# Reading a nanobody interface through its mutations

The target is a DUF7734 domain-containing protein from Cyanobacteriota, possibly just one domain of it: MSSEPPADLLRQLEELSRQRPDRVLRLCGRIDAEPLELLIFRGFSCSTTHPTAFDPDQSVLPAGASLESAALLRGPLNPADEESLTGPLAPAAFLEPGAWQ

The starting binder is a nanobody of 117 residues: QVQLVESGGGLVQAGDSLRLSCAASGRYFDLLPLGWFRQAPGKERERVASIAPKNGRSDYADSVKGRFTISRDNAKRTLYLQMNTLKPEDTAVYYCAAKDLNFRIYWGQGTQVTVSS

Predicted starting complex, target first:
Amino acid sequence: MSSEPPADLLRQLEELSRQRPDRVLRLCGRIDAEPLELLIFRGFSCSTTHPTAFDPDQSVLPAGASLESAALLRGPLNPADEESLTGPLAPAAFLEPGAWQ
Amino acid sequence: QVQLVESGGGLVQAGDSLRLSCAASGRYFDLLPLGWFRQAPGKERERVASIAPKNGRSDYADSVKGRFTISRDNAKRTLYLQMNTLKPEDTAVYYCAAKDLNFRIYWGQGTQVTVSS
């Protein structure tokens, strides 16, 4: 099995997110056939579908997780009025800074 | 900003049950990761349980699995910890915690649980 490590992709996306503090990146994927959702905002990640350790030094990406798609939204999130900007696209598409319009 | 207030602690006997509540104020409660922590005298604060906002998936410290249940009621903006089959080792101050949308962690003031043998 050969693929880019999801943790490296996540770290790179977090760095790009730091450069666009008015954007949230919503990542969707799977773990153990269950849907996984992560949000990236201002250089940090949080899962909305899986319990957090509440430890900033601990990875938010569970073992065995895969990332399948990403969508860019205006940040900070307003749950009453989410504004989609770009996507969904493959998560690697957001390694290009221009994708963070 | 999030404010958290725990209640429901007390003195109980080993084997008893107790339900803790954590009332939350602030915006976006239903989107926040939540958890319960505890700190026994002379020990560091430890995670007891946590619950994801979207699907209610929960995780527990090994020492409480099968005995404690975390749950949330978004309409009441309240987090719960049902503690069954309490042991003296469960004696601690219990804190609820929330992570806001800027990933800042907020803590309550704590509620004391004392389990006597």
């Amino acid at each position: 099995m050969s693929s880019e490590p999801p943790a490296d992709l996540l770290r790179q996306l977090e760095e790009l997110s730091r450069q666009r503090p008015d954007r949230v990146l919503r990542l969707c994927g799977r773990i153990d056939a269950e849907p996984l959702e992560l949000l990236i905002f201002r250089g940090f990640s949080c899962s909305t579908t899986h319990p957090t350790a509440f430890d900033p030094d601990q990875s938010v990406l569970p073992a065995g997780a895969s990332l399948e798609s990403a969508a860019l939204l205006r940040g900070p999130l307003n749950p009453a009025d989410e504004e989609s900007l770009t996507g969904p696209l493959a998560p690697a598409a957001f390694l290009e800074p221009g994708a963070w319009q | 900003q999030v404010q958290l207030v725990e209640s429901g602690g007390g003195l109980v006997q080993a084997g008893d049950s107790l339900r803790l509540s954590c009332a939350a104020s602030g915006r976006y409660f239903d989107l926040l990761p939540l958890g319960w922590f505890r700190q026994a005298p002379g020990k560091e604060r430890e995670r007891v349980a946590s619950i994801a906002p979207k699907n209610g998936r929960s995780d527990y410290a090994d020492s409480v699995k099968g005995r404690f249940t975390i749950s949330r009621d978004n309409a009441k903006r309240t987090l719960y910890l049902q503690m069954n089959t309490l042991k003296p080792e469960d004696t601690a101050v219990y804190y609820c915690a929330a992570k806001d949308l800027n990933f800042r962690i907020y803590w309550g003031q704590g509620t004391q649980v004392t389990v006597s043998s």

The site combines target strand residues, including Glu37, Phe41 and Cys46, with a loop from Thr48 to Phe54 and another around Pro79. Of the nanobody's three binding loops, CDR1 meets the target's Pro79, CDR2 follows its Thr48 to Thr52, and CDR3 covers its Phe41, Phe44 and Phe54.

All structures and binding effects here come from computation, not from experiments. Each mutant is made from the best design so far, called the reference, and compared with it. Numbering is sequential along each chain and follows no antibody scheme.

## 1. Positions 50, 54 and 98

The nanobody receives glutamine in place of Ser50, asparagine in place of Lys54 and tryptophan in place of Ala98. Ser50 hydrogen-bonds to the backbone of target Thr52, Lys54 forms a salt bridge with target Glu37, and Ala98 grazes target Phe54.

Predicted binding is much weaker. The mutant has no reliably modelled pose, and this comparison cannot separate the three mutations.

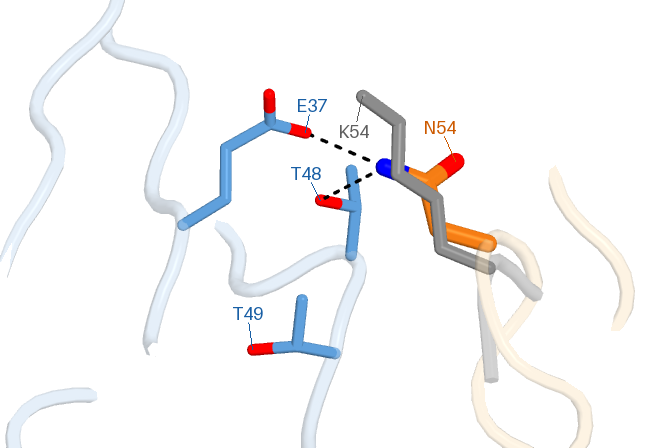
Asparagine in place of Lys54 near target Glu37, Thr48 and Thr49, with the old side chain gray, the new one orange and target residues blue. Here and below, any dashes link polar atoms that lie close in one sampled model; the text counts only contacts that most of the models share.

## 2. Position 52

This mutant has glycine in place of Ala52, a CDR2 residue that rests against target Thr49, His50 and Pro51.

The mutation is predicted to destabilize the complex greatly, leaving the binding geometry uncertain. Alanine's methyl group probably fills a small space against the target loop, and glycine may also make CDR2 more flexible.

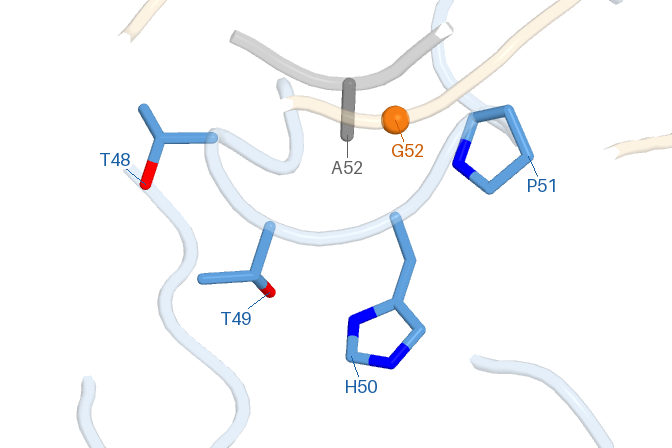
Glycine in place of Ala52, beside target Thr48, Thr49, His50 and Pro51.

## 3. Position 28

CDR1 takes arginine in place of Tyr28, which lies against target Pro79.

Predicted binding is weaker, and the new contacts cannot be assigned with confidence. Aromatic rings stack well on proline, so a flexible, charged side chain may be a poorer partner.

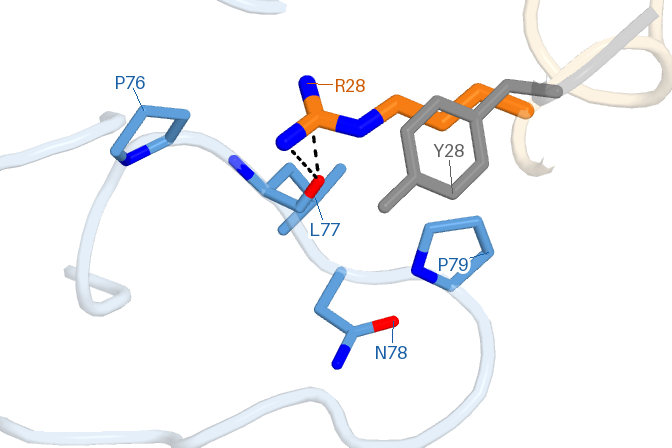
Arginine in place of Tyr28, with target Pro76, Leu77, Asn78 and Pro79.

## 4. Position 98

Near the start of CDR3 comes proline in place of Ala98, which only brushes target Phe54.

A large destabilization of the complex is predicted, with no dependable pose. Since little direct contact is at stake, the likely cause is structural: proline restricts the backbone and lacks an amide hydrogen, which could distort the base of CDR3.

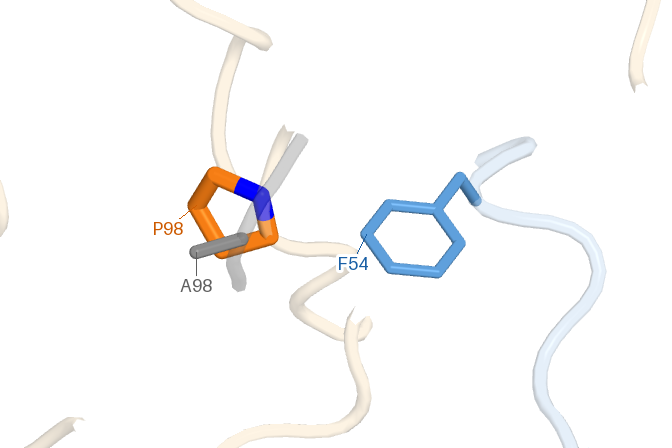
Proline in place of Ala98, overlaid on the reference pose beside target Phe54.

## 5. Position 104

Glutamate in place of Arg104 reverses a charge in CDR3. The arginine has no consistent contact with the target.

Predicted binding is stronger, and this mutant becomes the reference. Glutamate finds no regular partner on the target either, so the contacts do not explain the gain.

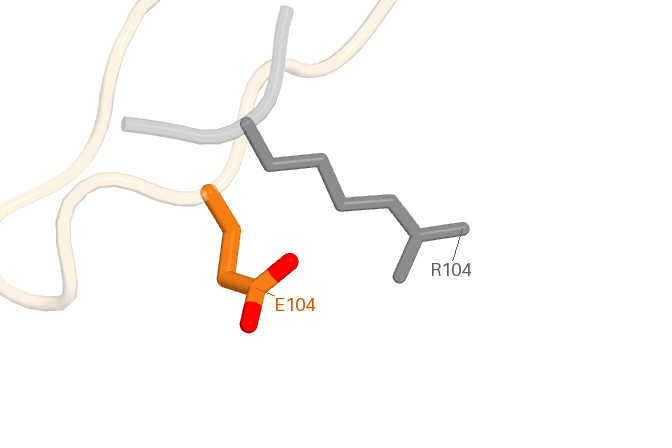
Glutamate in place of Arg104, with no target residue near enough to draw.

## 6. Positions 31, 58 and 102

The mutations are isoleucine in place of Leu31, threonine in place of Ser58 and glycine in place of Asn102, one in each CDR. Leu31 sits against target Pro79, Ser58 grazes target Pro51, and Asn102 skims target Phe41 and Pro76.

Together they are predicted to destabilize the complex. Ile31 and Thr58 keep the old contacts, while Gly102 brushes only Phe41. Nanobody Ser50 gains packing against target Phe54, but nanobody Ala97, Lys99 and Leu101 lose theirs against target Phe54, Cys46 and Pro79, respectively. CDR3 may be seated less well, though no single mutation can be blamed.

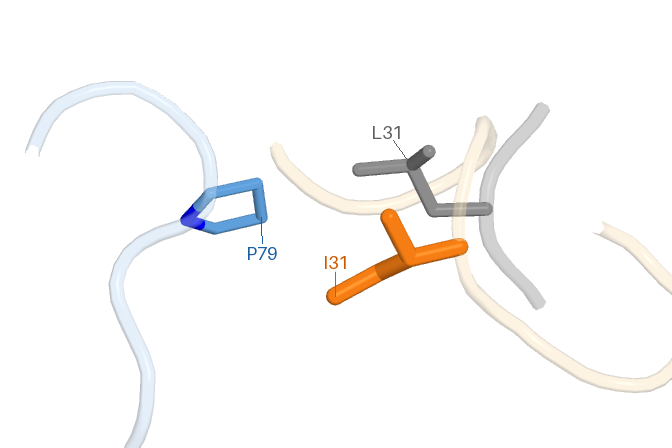
Isoleucine in place of Leu31, next to target Pro79.

## 7. Position 52

Here CDR2 carries glutamine in place of Ala52, the residue lying against target Thr49, His50 and Pro51.

Predicted binding is far weaker, and no trustworthy pose emerges. Taken with the glycine result, this suggests a space that suits a methyl group but cannot hold a long polar side chain.

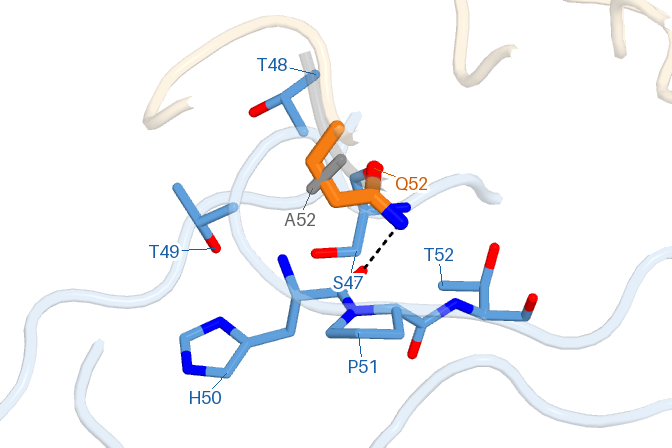
Glutamine in place of Ala52, with target residues Ser47 through Thr52.

## 8. Position 105

The mutation is threonine in place of Ile105, a CDR3 residue in contact with target Phe54.

It is predicted to destabilize the complex. Threonine still reaches the phenylalanine, but packing is lost between nanobody Lys99 and target Cys46, and between nanobody Leu101 and target Pro79. The larger, nonpolar isoleucine probably suits the ring better and helps support CDR3.

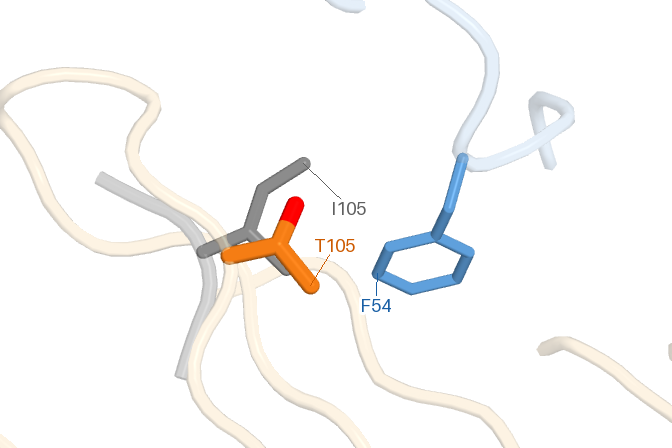
Threonine in place of Ile105, beside target Phe54.

## 9. Position 99

CDR3 receives arginine in place of Lys99, which in the reference lies against target Cys46 and Phe54.

Predicted binding is weaker. Arginine keeps the Phe54 contact and hydrogen-bonds to the backbone of target Ala53, but loses Cys46. Nanobody Arg47 loses its packing against Ala53, and nanobody Ser50 moves its hydrogen bond from the backbone of target Thr52 to that of Pro51. The broader guanidinium group may disturb the fit more than its new bond repays.

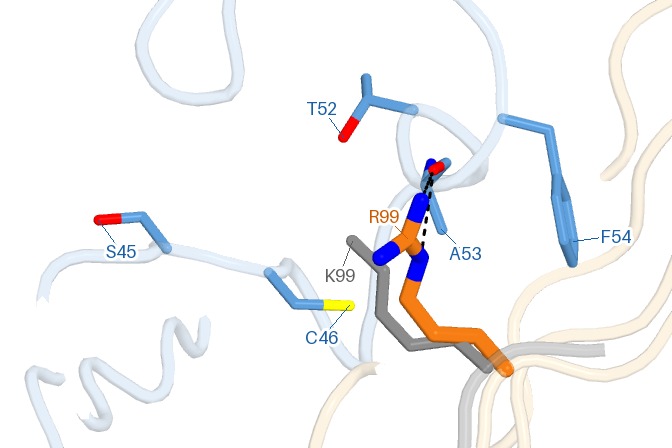
Arginine in place of Lys99, among target Ser45, Cys46, Thr52, Ala53 and Phe54.

## 10. Positions 30, 31 and 58

This mutant combines serine in place of Asp30, threonine in place of Leu31 and threonine in place of Ser58. In CDR1, Asp30 has no lasting target contact and Leu31 meets target Pro79; in CDR2, Ser58 grazes target Pro51.

The combination is predicted to stabilize the complex, and all three mutations enter the reference. Contacts at these positions stay the same, while nanobody Lys54 now lies near the like-charged target Arg26. Neither observation explains the gain, and the credit cannot be divided.

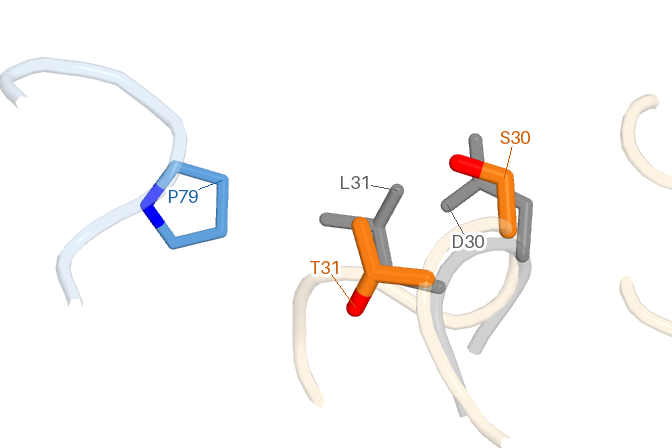
Threonine in place of Leu31 and serine in place of Asp30, with target Pro79.

## 11. Position 102

Next is isoleucine in place of Asn102, a CDR3 residue in light contact with target Phe41, Arg42 and Pro76.

For this mutant, predicted binding is weaker. Isoleucine actually packs more closely against Phe41 and Pro76, so contacts alone do not account for the result. Asparagine may better suit the loop's shape or a partly exposed position.

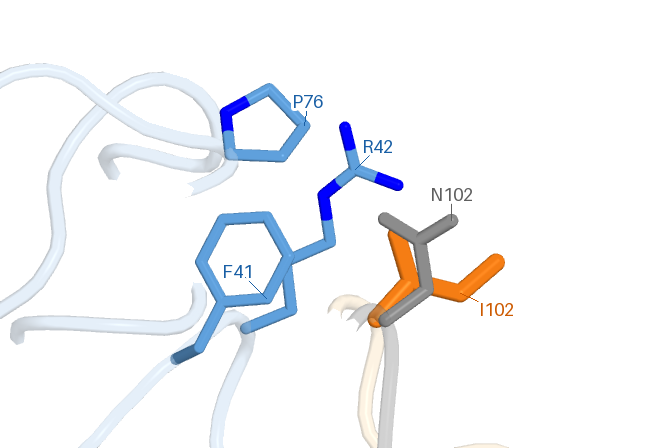
Isoleucine in place of Asn102, near target Phe41, Arg42 and Pro76.

## 12. Position 54

CDR2 takes serine in place of Lys54. The lysine packs against target Glu37 and Thr48, forming a salt bridge with the first and a backbone-to-backbone hydrogen bond with the second. It also lies near target Arg26.

The mutation is predicted to destabilize the complex severely. Serine keeps the Thr48 contacts, adds a hydrogen bond to that residue's backbone and removes the like-charge pairing, but loses Glu37. The salt bridge and its accompanying packing appear to outweigh those gains.

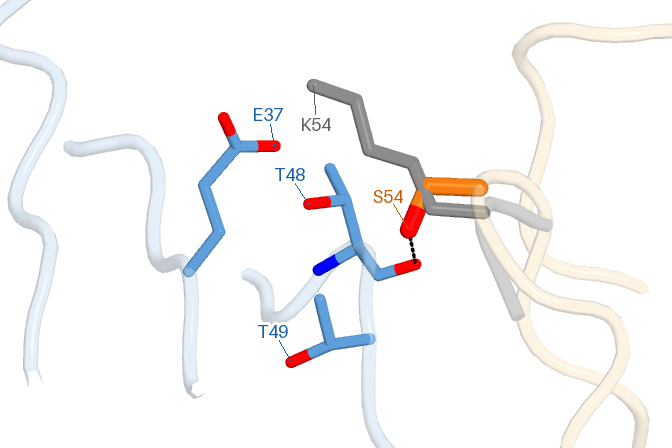
Serine in place of Lys54, with target Glu37, Thr48 and Thr49.

## 13. Position 54

Asparagine in place of Lys54 now appears alone, again changing the partner of target Glu37 and Thr48.

Predicted binding is much weaker, and the pose is unresolved. Like serine, asparagine is short and neutral, which again points to the missing salt bridge. This mutation could suffice to explain mutant 1, although that does not show the other two were harmless.

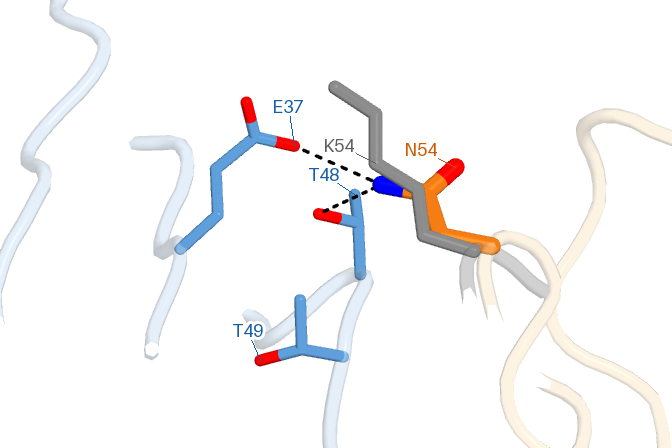
Asparagine in place of Lys54, beside target Glu37, Thr48 and Thr49.

## 14. Positions 34, 58 and 59

The mutant carries proline in place of Leu34 in CDR1, with arginine in place of Thr58 and glycine in place of Asp59 in CDR2. Leu34 brushes target Phe54, while Thr58 grazes target Pro51 and Asp59 rests against it.

The set is predicted to destabilize the complex. Pro34 has no consistent contact, and Arg58 and Gly59 only skim Pro51. Some packing appears elsewhere, but nanobody Ala52 loses its packing against Pro51, and nanobody Tyr28 loses a hydrogen bond to target Asn78. Poorer coverage of Pro51 may contribute, though the mutations' effects cannot be separated.

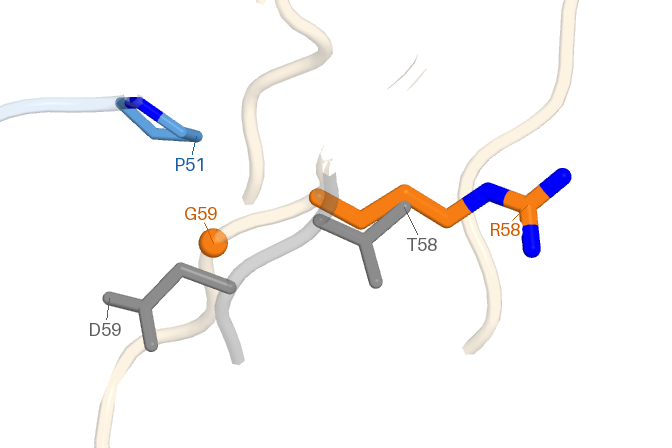
Glycine in place of Asp59 and arginine in place of Thr58, with target Pro51.

## 15. Position 33

CDR1 receives serine in place of Pro33, which sits against target Cys46.

Predicted binding is much stronger, making this mutant the reference. Serine itself only brushes target Cys46, Ser47 and Phe54. Elsewhere, nanobody Arg57 gains a hydrogen bond to target His50, and nanobody Lys99 and Leu101 gain packing against target Phe54 and Leu39, respectively. The nanobody also gives up hydrogen bonds from Tyr28 and Ser50, and packing from Thr31. Removing proline's backbone constraint may let the neighboring loops settle into a better overall fit.

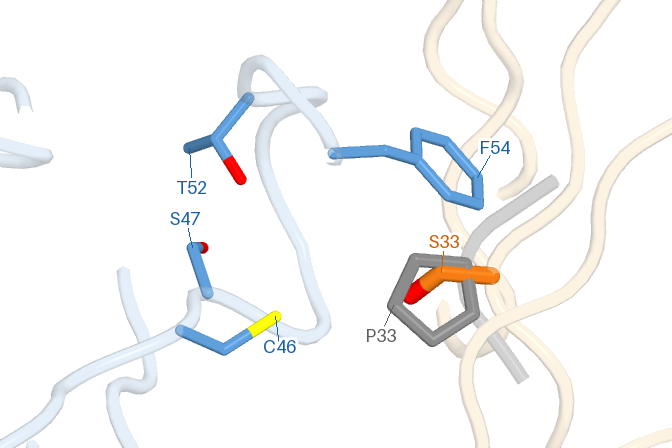
Serine in place of Pro33, among target Cys46, Ser47, Thr52 and Phe54.

## 16. Position 52

Glycine in place of Ala52 returns in the current reference, where the alanine contacts target Thr49 and His50.

Predicted binding is weaker. Glycine merely grazes target Pro51, and nanobody Asn55 loses its hydrogen bond to the Thr49 backbone, although nanobody Leu101 picks up target Leu77. Losses in two backgrounds support the idea that the methyl group helps seat CDR2.

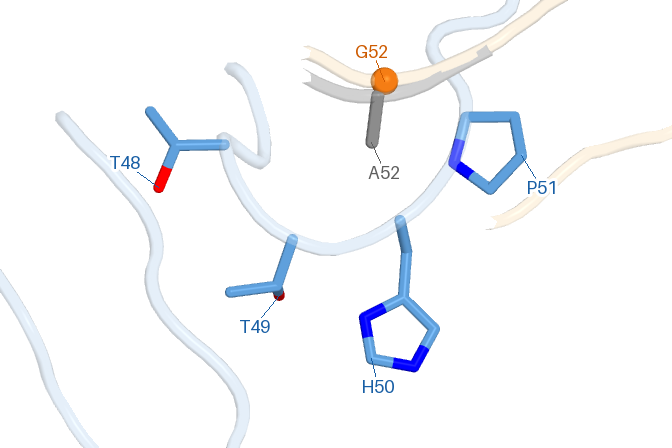
Glycine in place of Ala52, with target Thr48, Thr49, His50 and Pro51.

## 17. Position 50

This mutant has asparagine in place of Ser50, a CDR2 residue now in light contact with target Pro51, Thr52 and Phe54.

Predicted binding is essentially unchanged, so the reference stays. Asparagine packs against Pro51 and hydrogen-bonds to the Thr52 backbone. The cost of stripping water from its amide may cancel the benefit.

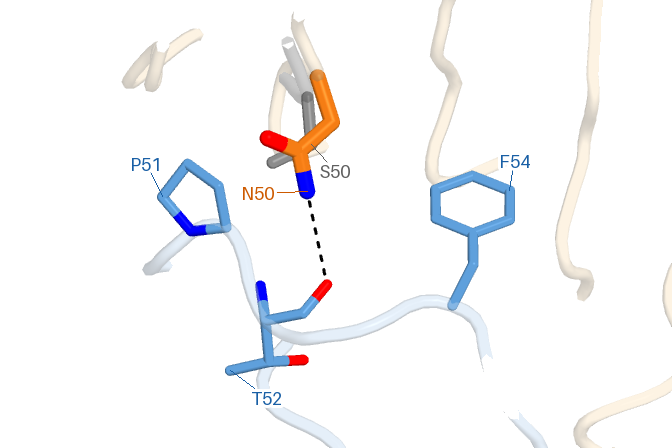
Asparagine in place of Ser50, near target Pro51, Thr52 and Phe54.

## 18. Position 30

CDR1 takes tyrosine in place of Ser30, which has no regular partner on the target.

The mutation is predicted to leave the complex about as stable as before, and it is not kept. Tyrosine just reaches target Pro79, while nanobody Thr31 and Leu101 gain packing against target Pro79 and Leu77, respectively. Position 30 probably lies too near the rim for a large ring to add much.

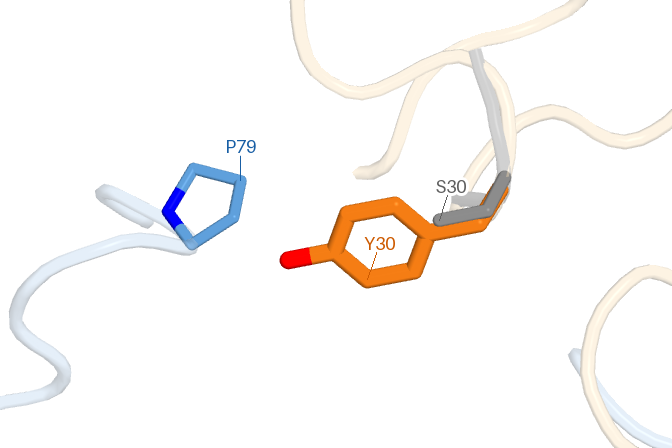
Tyrosine in place of Ser30, beside target Pro79.

## What the predictions favor

The best design overall is mutant 15: QVQLVESGGGLVQAGDSLRLSCAASGRYFSTLSLGWFRQAPGKERERVASIAPKNGRTDYADSVKGRFTISRDNAKRTLYLQMNTLKPEDTAVYYCAAKDLNFEIYWGQGTQVTVSS

It carries serine in place of Asp30, threonine in place of Leu31, serine in place of Pro33, threonine in place of Ser58 and glutamate in place of Arg104. Its predicted binding is much stronger than the starting nanobody's, and its interface is modelled with confidence.

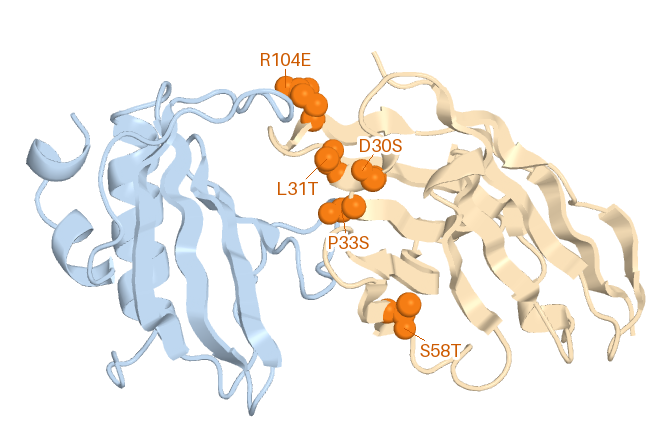
The final complex, with the target pale blue, the nanobody pale orange and side chains that differ from the start as orange spheres.

In CDR2, the predictions favor a long, positive side chain, Lys54, to pair with target Glu37, and a small one, Ala52, against target Thr49 and His50. Nanobody Asn55 and Arg57 add hydrogen bonds along the same target loop, though neither is varied here.

The target's nonpolar patches appear to suit nonpolar partners: aromatic Tyr28 at target Pro79, and Ile105 with the long chain of Lys99 at target Phe54. Nanobody Phe37 and Ala97 also meet that ring, and nanobody Phe103 covers the strands around target Phe41, but these three are untested.

The predictions also favor nanobody Ser33 over proline, Glu104 over arginine, and polar Asn102, which ends up hydrogen-bonded to the backbone of target Leu77, over isoleucine. They argue against short neutral residues at binder position 54, glycine or glutamine at 52, proline at 98, arginine at 28 or 99, and threonine at 105. An added contact alone does not ensure stronger predicted binding, so each mutation is best judged by how the whole interface responds.